The surface that this binder covered on its target, Group-specific protein, consisted of an exposed β-strand, the loop leading into it and neighbouring helical turns. The binder, a miniprotein of 74 residues, laid its third strand alongside the target's strand and rested its first helix next to the pair. All the structures were modelled, so every effect on binding should be taken as a prediction, with no measurement behind it.

The target had this sequence: MDMKVFKMNDIDWVCAETEEQAKEYYKEECGIDDEDLNEYFEGEVSLQETMHINVDDLPYEEQQQCQTMMHRGGELVVLRSFEWAIKQNNITKPCVIASTEY

The binder started as: SPPKRKYLTITVRFKDGSTRVIELPFDENGNLPYATKSADEVGAVRHYAEVYKPIILALFGAEEVDEIEYRIVQ

Predicted starting complex, target first:
């Protein structure tokens, strides 16, 4: 319920309850130290910011209502907010919620 | 006087930040790849995205294209 999203660097966003929780999770998962983490850490972002969602990952009913789609990186995607993604996937533990390699 | 005609708008976004817009009107003959009219508007968008992607990439160069957006506009 009180999940937030933190932009860790140009590549990954982490969903967690607090900045400290996000940082500890990401250091453990990626095997990096505080200096590397803090150099690129950008901070908390709005839950209204959007991320790309593969159309096939939408609930079936929503798939039938999409009137705007885009091809990006070989996938057919739509835009959805972080808040939507947290609720839709019932995210209650720290995780990488979005990642880009482009 | 807004037109009641429905369009498929295809926006090609290039890596240099430029865009190109292609507008395709729906008509009674299906100005779409099917010989018959689609009963499912959203399914038509998905299908046209798959049809137009290789055409657009061949036309403009796959290495130059960042994103192709497909939108139904009324």
């Amino acid at each position: 319920m009180d999940m937030k999203v933190f932009k860790m660097n140009d590549i990954d966003w982490v969903c967690a309850e607090t900045e400290e929780q996000a940082k500890e999770y990401y250091k453990e998962e990626c095997g990096i130290d505080d200096e590397d983490l803090n150099e690129y850490f950008e901070g908390e972002v709005s839950l209204q910011e959007t991320m790309h969602i593969n159309v096939d990952d939408l609930p079936y009913e929503e798939q039938q209502q999409c009137q705007t789609m885009m091809h990006r990186g070989g996938e057919l995607v739509v835009l959805r907010s972080f808040e939507w993604a947290i609720k839709q996937n019932n995210i209650t533990k720290p995780c990488v919620i979005a990642s880009t390699e482009y | 006087s807004p037109p009641k005609r429905k369009y498929l708008t295809i926006t090609v976004r290039f890596k240099d930040g430029s865009t190109r817009v292609i507008e395709l009107p729906f008509d009674e003959n299906g100005n779409l790849p099917y010989a018959t009219k689609s009963a499912d508007e959203v399914g038509a968008v998905r299908h046209y995205a798959e049809v137009y992607k290789p055409i657009i990439l061949a036309l403009f160069g796959a290495e130059e294209v960042d994103e192709i957006e497909y939108r139904i506009v009324q």

In that first baseline, binder residues I68, Y70 and I72 made backbone hydrogen bonds with target residues H71, M69 and Q67, respectively. From the binder's helix, V45 leaned against target M69, R46 formed a salt bridge with target D56, and K53 lay against target H71. The binder's D66 and E67 both paired with target R72.

We begin in the helix, with V45W. Computationally, the binder carrying this substitution bound unfavorably compared with the baseline. Valine had rested against target M69, whereas the tryptophan candidate could not be placed reliably on the target. The indole was probably too large for the space, and valine stayed.

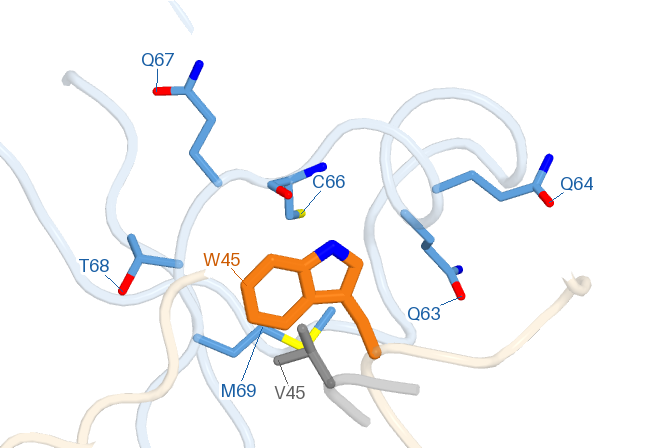
Binder substitution V45W, with the old side chain in gray, the new one in orange, and target Q63, Q64 and C66 through M69 in blue. Only one of the repeated predictions is pictured each time, with dashes for its possible hydrogen bonds; a bond that most other predictions lack is treated as absent in the text.

With D40A, I68E, E69D and I72M together, the modelled complex seemed more loosely bound. Binder D40 had only grazed target Q64, but I68 and I72 had paired with the target's backbone, and E69 had touched target T68. No dependable arrangement emerged afterwards. Altering so much of the pairing strand may have disturbed it, although no single substitution could be blamed.

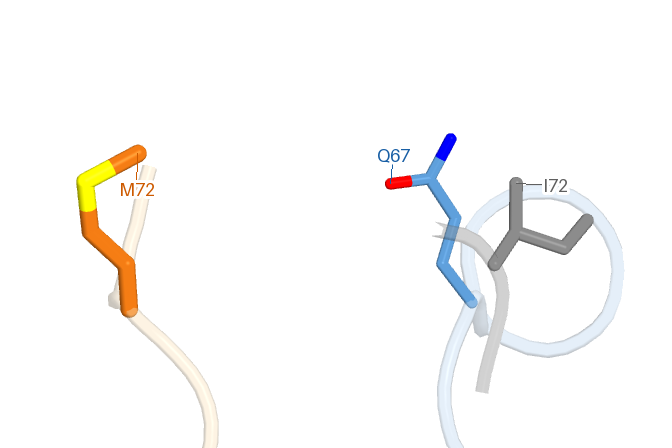
Binder substitution I72M beside target Q67, with the candidate laid onto the earlier design's pose.

After V45I, the binder showed a predicted gain in affinity over the baseline. Isoleucine kept the contact with target M69 and also reached target Q67, while binder V42 lost touch with target Q65, and binder R46 with target V55. One extra carbon plausibly filled a little more space without crowding it. This candidate became the baseline.

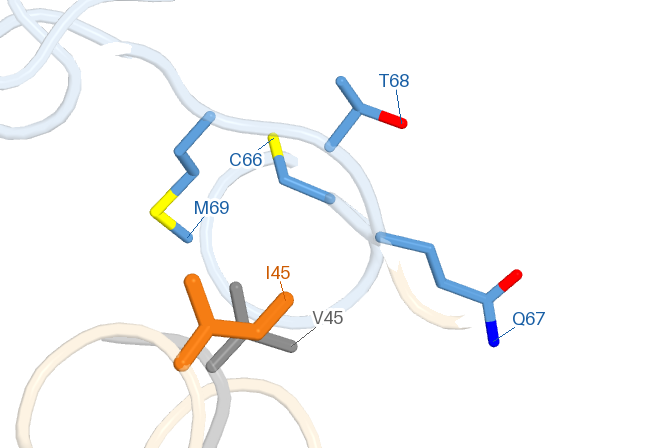
Binder substitution V45I among target C66, Q67, T68 and M69.

The K53H variant was, by prediction, no different from the baseline in binding. Histidine lay against target H71 as lysine had, and binder E67 added side-chain packing with target R72. Either polar residue apparently served at this helix position, and lysine was retained.

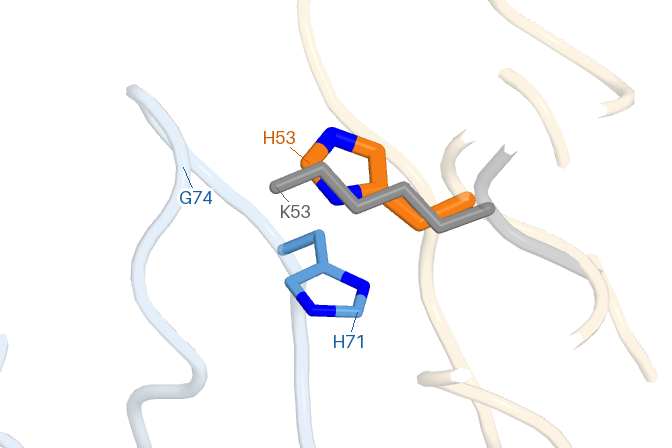
Binder substitution K53H near target H71 and G74.

With Y70I in place on the third strand, the binder appeared in the model to underperform the baseline. Besides its backbone bond to target M69, tyrosine had hydrogen bonded to target H71 and pressed against target H71 and L76. Isoleucine offers neither a ring nor a hydroxyl, which may have mattered in this setting, but its placement was too uncertain to tell. The baseline kept tyrosine.

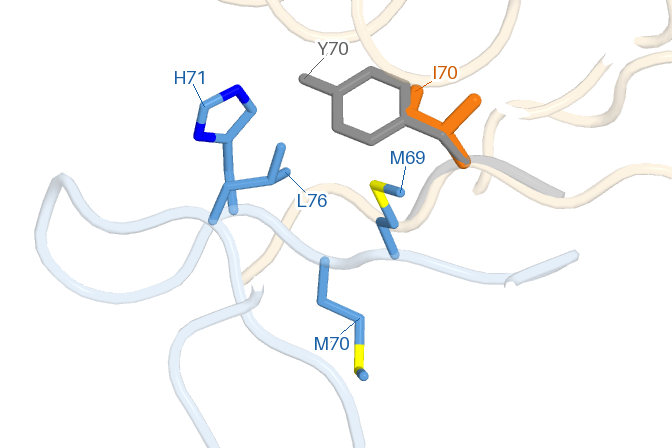
Binder substitution Y70I with target M69, M70, H71 and L76.

Following E67D, on the same strand, the binder was expected to bind the target less tightly. Glutamate had stretched across target M70 and formed a salt bridge with target R72. The aspartate candidate had no well-defined position on the target and was dropped. Since aspartate has the same charge and one carbon fewer, reach was a likely explanation.

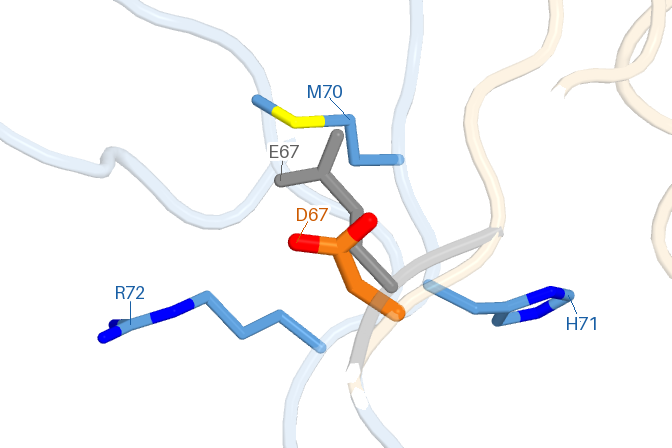
Binder substitution E67D facing target M70, H71 and R72.

Computationally, the binder carrying I72L bound favorably compared with the baseline. Leucine made the same backbone hydrogen bond to target Q67 as isoleucine had. Elsewhere, binder I45 gained contact with target T68, while binder E41 lost a hydrogen bond to target Q67, and binder Y70 and R71 drew away from target L76 and T68, respectively. These shifts did not readily explain the improvement. The baseline now carried V45I and I72L.

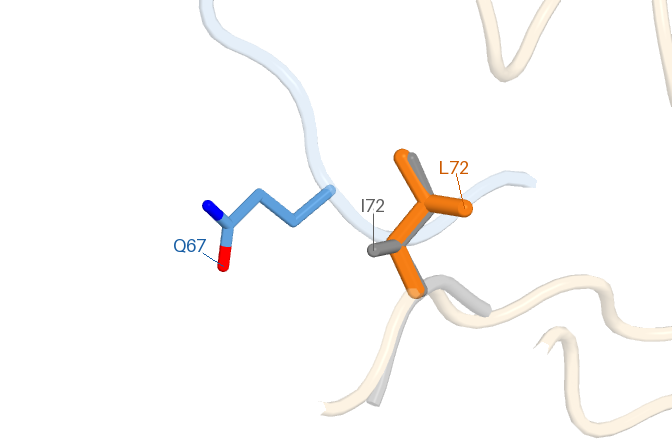
Binder substitution I72L next to target Q67.

With I45Y, the predicted complex seemed far more loosely bound. Isoleucine had nestled among target Q67, T68 and M69, and with tyrosine the model gave no trustworthy docking. Taken with the tryptophan result, this suggested that the gap between the binder's helix and the target's strand had no room for a large aromatic ring. Isoleucine remained.

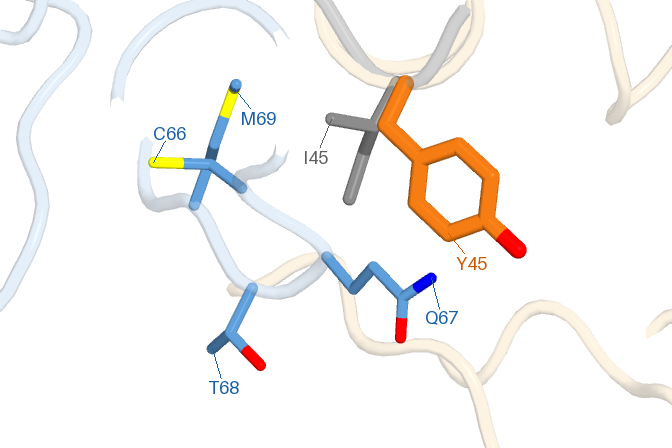
Binder substitution I45Y among target C66, Q67, T68 and M69.

After V42A, R46M, D66E and Y70I, the binder showed a large computed loss in affinity, and the baseline stood. Alanine still touched target Q64, and the longer E66 formed a salt bridge with target R72, which aspartate had by then only brushed. Methionine kept contact with target M69 but gave up arginine's salt bridge to target D56 and its contact with target L76. Isoleucine preserved the backbone pairing but lost tyrosine's hold on target H71. Leaving target D56 without its positive partner was plausibly costly, though R46M was never tested alone.

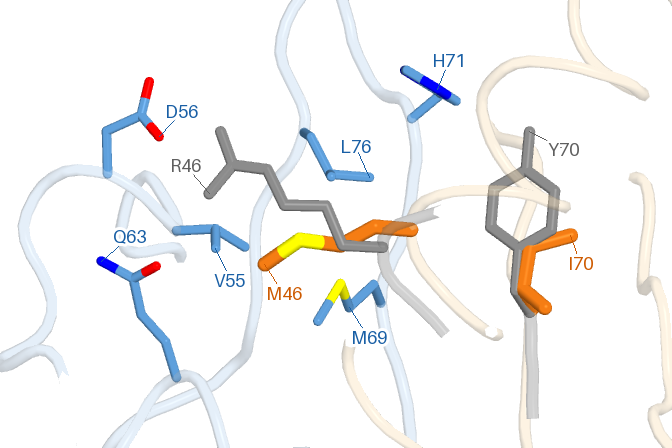
Binder substitutions R46M and Y70I with target V55, D56, Q63, M69, H71 and L76.

The V42P variant, altered in the loop before the helix, was predicted to bind about as well as the baseline. Proline made only glancing contact with target Q64, where valine had sat firmly. In exchange, binder G43 gained a backbone hydrogen bond to that glutamine, and binder R71 met target T68 again. The changes may have cancelled out, and the baseline was unchanged.

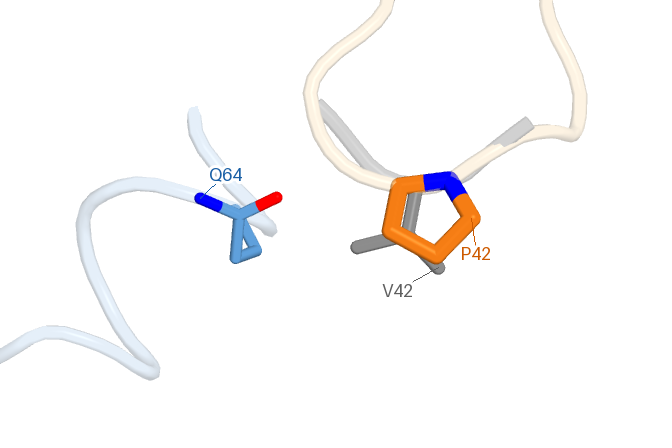
Binder substitution V42P beside target Q64.

With V42L, I68L, Y70L and R71L in place, the modelled binder appeared to fall far short of the baseline. Previously, V42 had touched target Q64, I68 and Y70 had paired with the target's strand, and R71 had skimmed target Q67 and T68. The leucine candidate settled into no reliable position, so contacts could not apportion the loss. Simply making this face more hydrophobic did not seem to help, and the set was discarded.

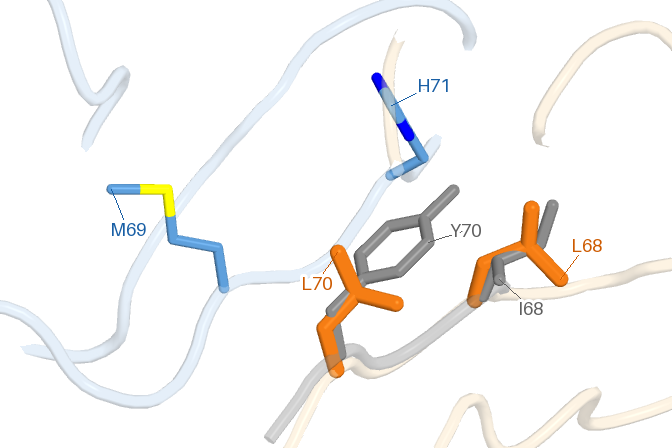
Binder substitutions Y70L and I68L near target M69 and H71, with the candidate laid onto the earlier design's pose.

Following I45L, the binder was expected to hold the target about as tightly as the baseline did. Leucine retained the contacts with target Q67, T68 and M69 and extended to target C66. The site evidently tolerated another aliphatic shape, but the wider contact brought no clear benefit, so isoleucine was kept.

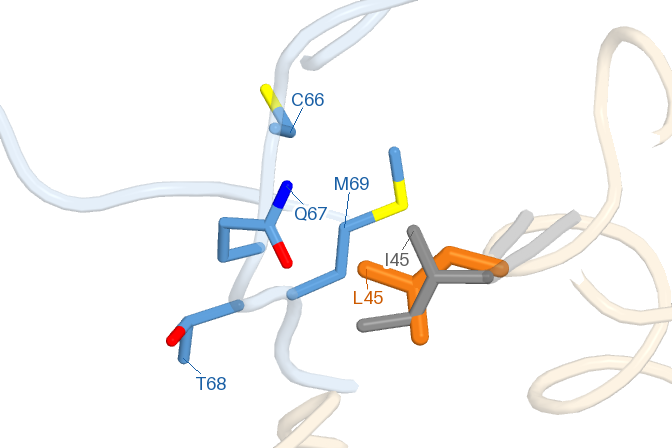
Binder substitution I45L among target C66, Q67, T68 and M69.

Computationally, the binder carrying Y70A bound much less favorably than the baseline. Alanine removed the ring and hydroxyl of a side chain that had engaged target H71, and the resulting complex was too uncertain to read. Alanine is also a poorer strand former than tyrosine, which may have added to the cost. It was not carried forward.

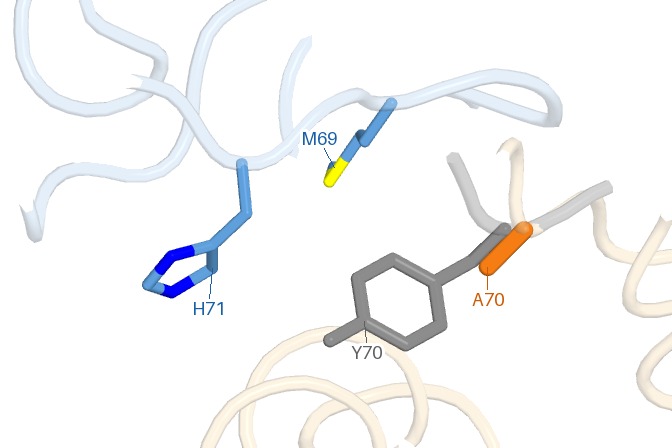
Binder substitution Y70A near target M69 and H71.

With Y70V, the modelled complex seemed much more loosely bound, and tyrosine again stayed. Here we could inspect the contacts. The backbone bond to target M69 survived, but both the hydrogen bond and the packing with target H71 vanished. Binder A49 gained a backbone hydrogen bond to that histidine while losing target L76, and target T68 exchanged binder I45 for binder R71. Strand pairing at this position was apparently not enough by itself.

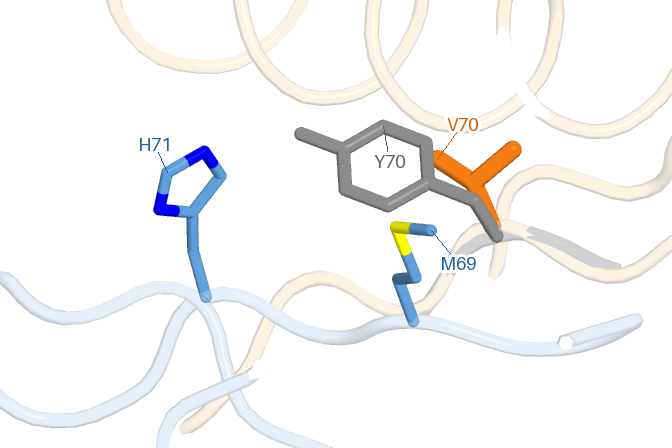
Binder substitution Y70V near target M69 and H71.

After K53L, the binder showed a large predicted loss in affinity, so lysine remained. Leucine still lay against target H71, leaving the local contact unable to explain the result. Farther off, binder A49 lost target L76, and binder R71 replaced I45 against target T68. Because histidine had been tolerated here, one reasonable inference was that this position preferred a polar side chain.

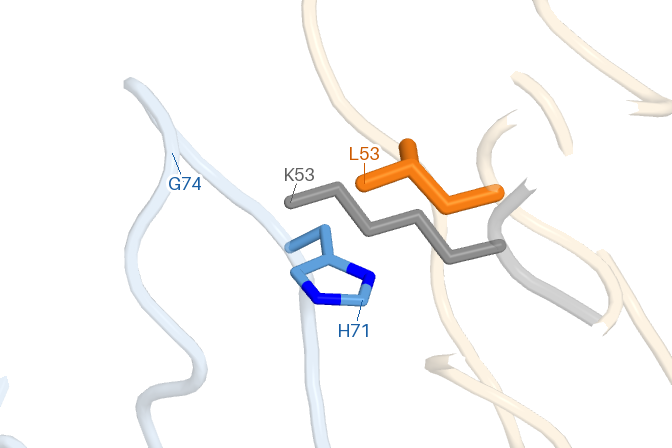
Binder substitution K53L near target H71 and G74.

The variant combining R5Y, V42P, I45V and Y70I was predicted to be a stronger binder than the baseline, and replaced it. In a loop near the binder's N-terminus, R5 had made no lasting contact, whereas tyrosine hydrogen bonded to target Q67. Proline again eased off target Q64 as binder G43 bonded to its backbone. Valine at position 45 kept isoleucine's partners and added target C66. Binder I70 preserved the strand pairing but lost target H71, which binder A49 now engaged through both packing and a backbone hydrogen bond. Y70I alone had hurt an earlier baseline, and V42P alone had been neutral. The new contacts may have compensated for losing Y70, but no one substitution could take the credit.

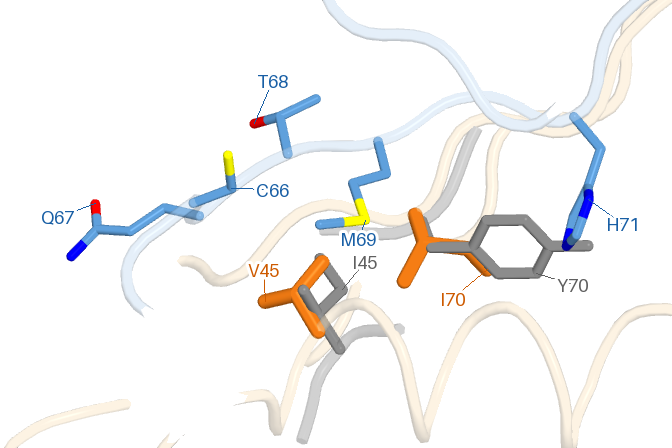
Binder substitutions I45V and Y70I with target C66, Q67, T68, M69 and H71.

That candidate was the best overall, with a confidently modelled interface and far better predicted binding than the start. Position 45 had returned to valine, leaving R5Y, V42P, Y70I and I72L as the net substitutions.

Its sequence was: SPPKYKYLTITVRFKDGSTRVIELPFDENGNLPYATKSADEPGAVRHYAEVYKPIILALFGAEEVDEIEIRLVQ

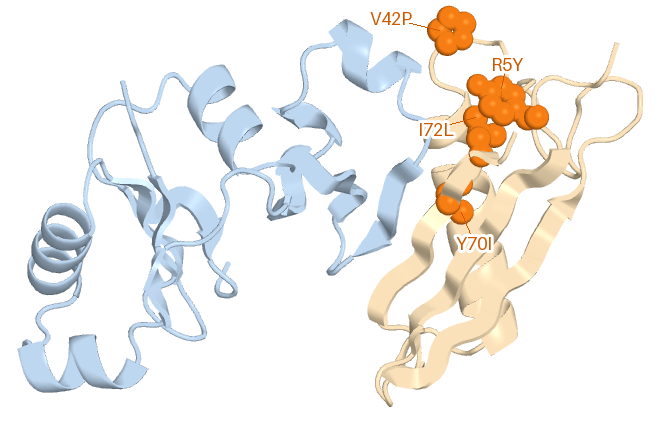
The whole final complex, with the target in pale blue, the binder in pale orange and side chains that differ from the start as orange spheres.

So what did this target want from a binder? The predictions favored a strand whose positions 68, 70 and 72 paired with the target's backbone, with leucine preferred to isoleucine at 72. At binder position 67, they favored glutamate, reaching target R72, over the shorter aspartate. In the binder's helix, they favored valine, isoleucine or leucine at 45 and a polar lysine or histidine at 53. Arginine at 46, opposite target D56, looked worth keeping, on less direct evidence.

The predictions argued against large aromatics at binder position 45, leucine at 53, and replacing Y70 on its own with a smaller aliphatic residue. Isoleucine at 70 came out ahead only in the company of Y5, P42 and V45, when the binder's loops bonded to target Q64 and Q67 and its helix held target H71, so those residues were best regarded as a set.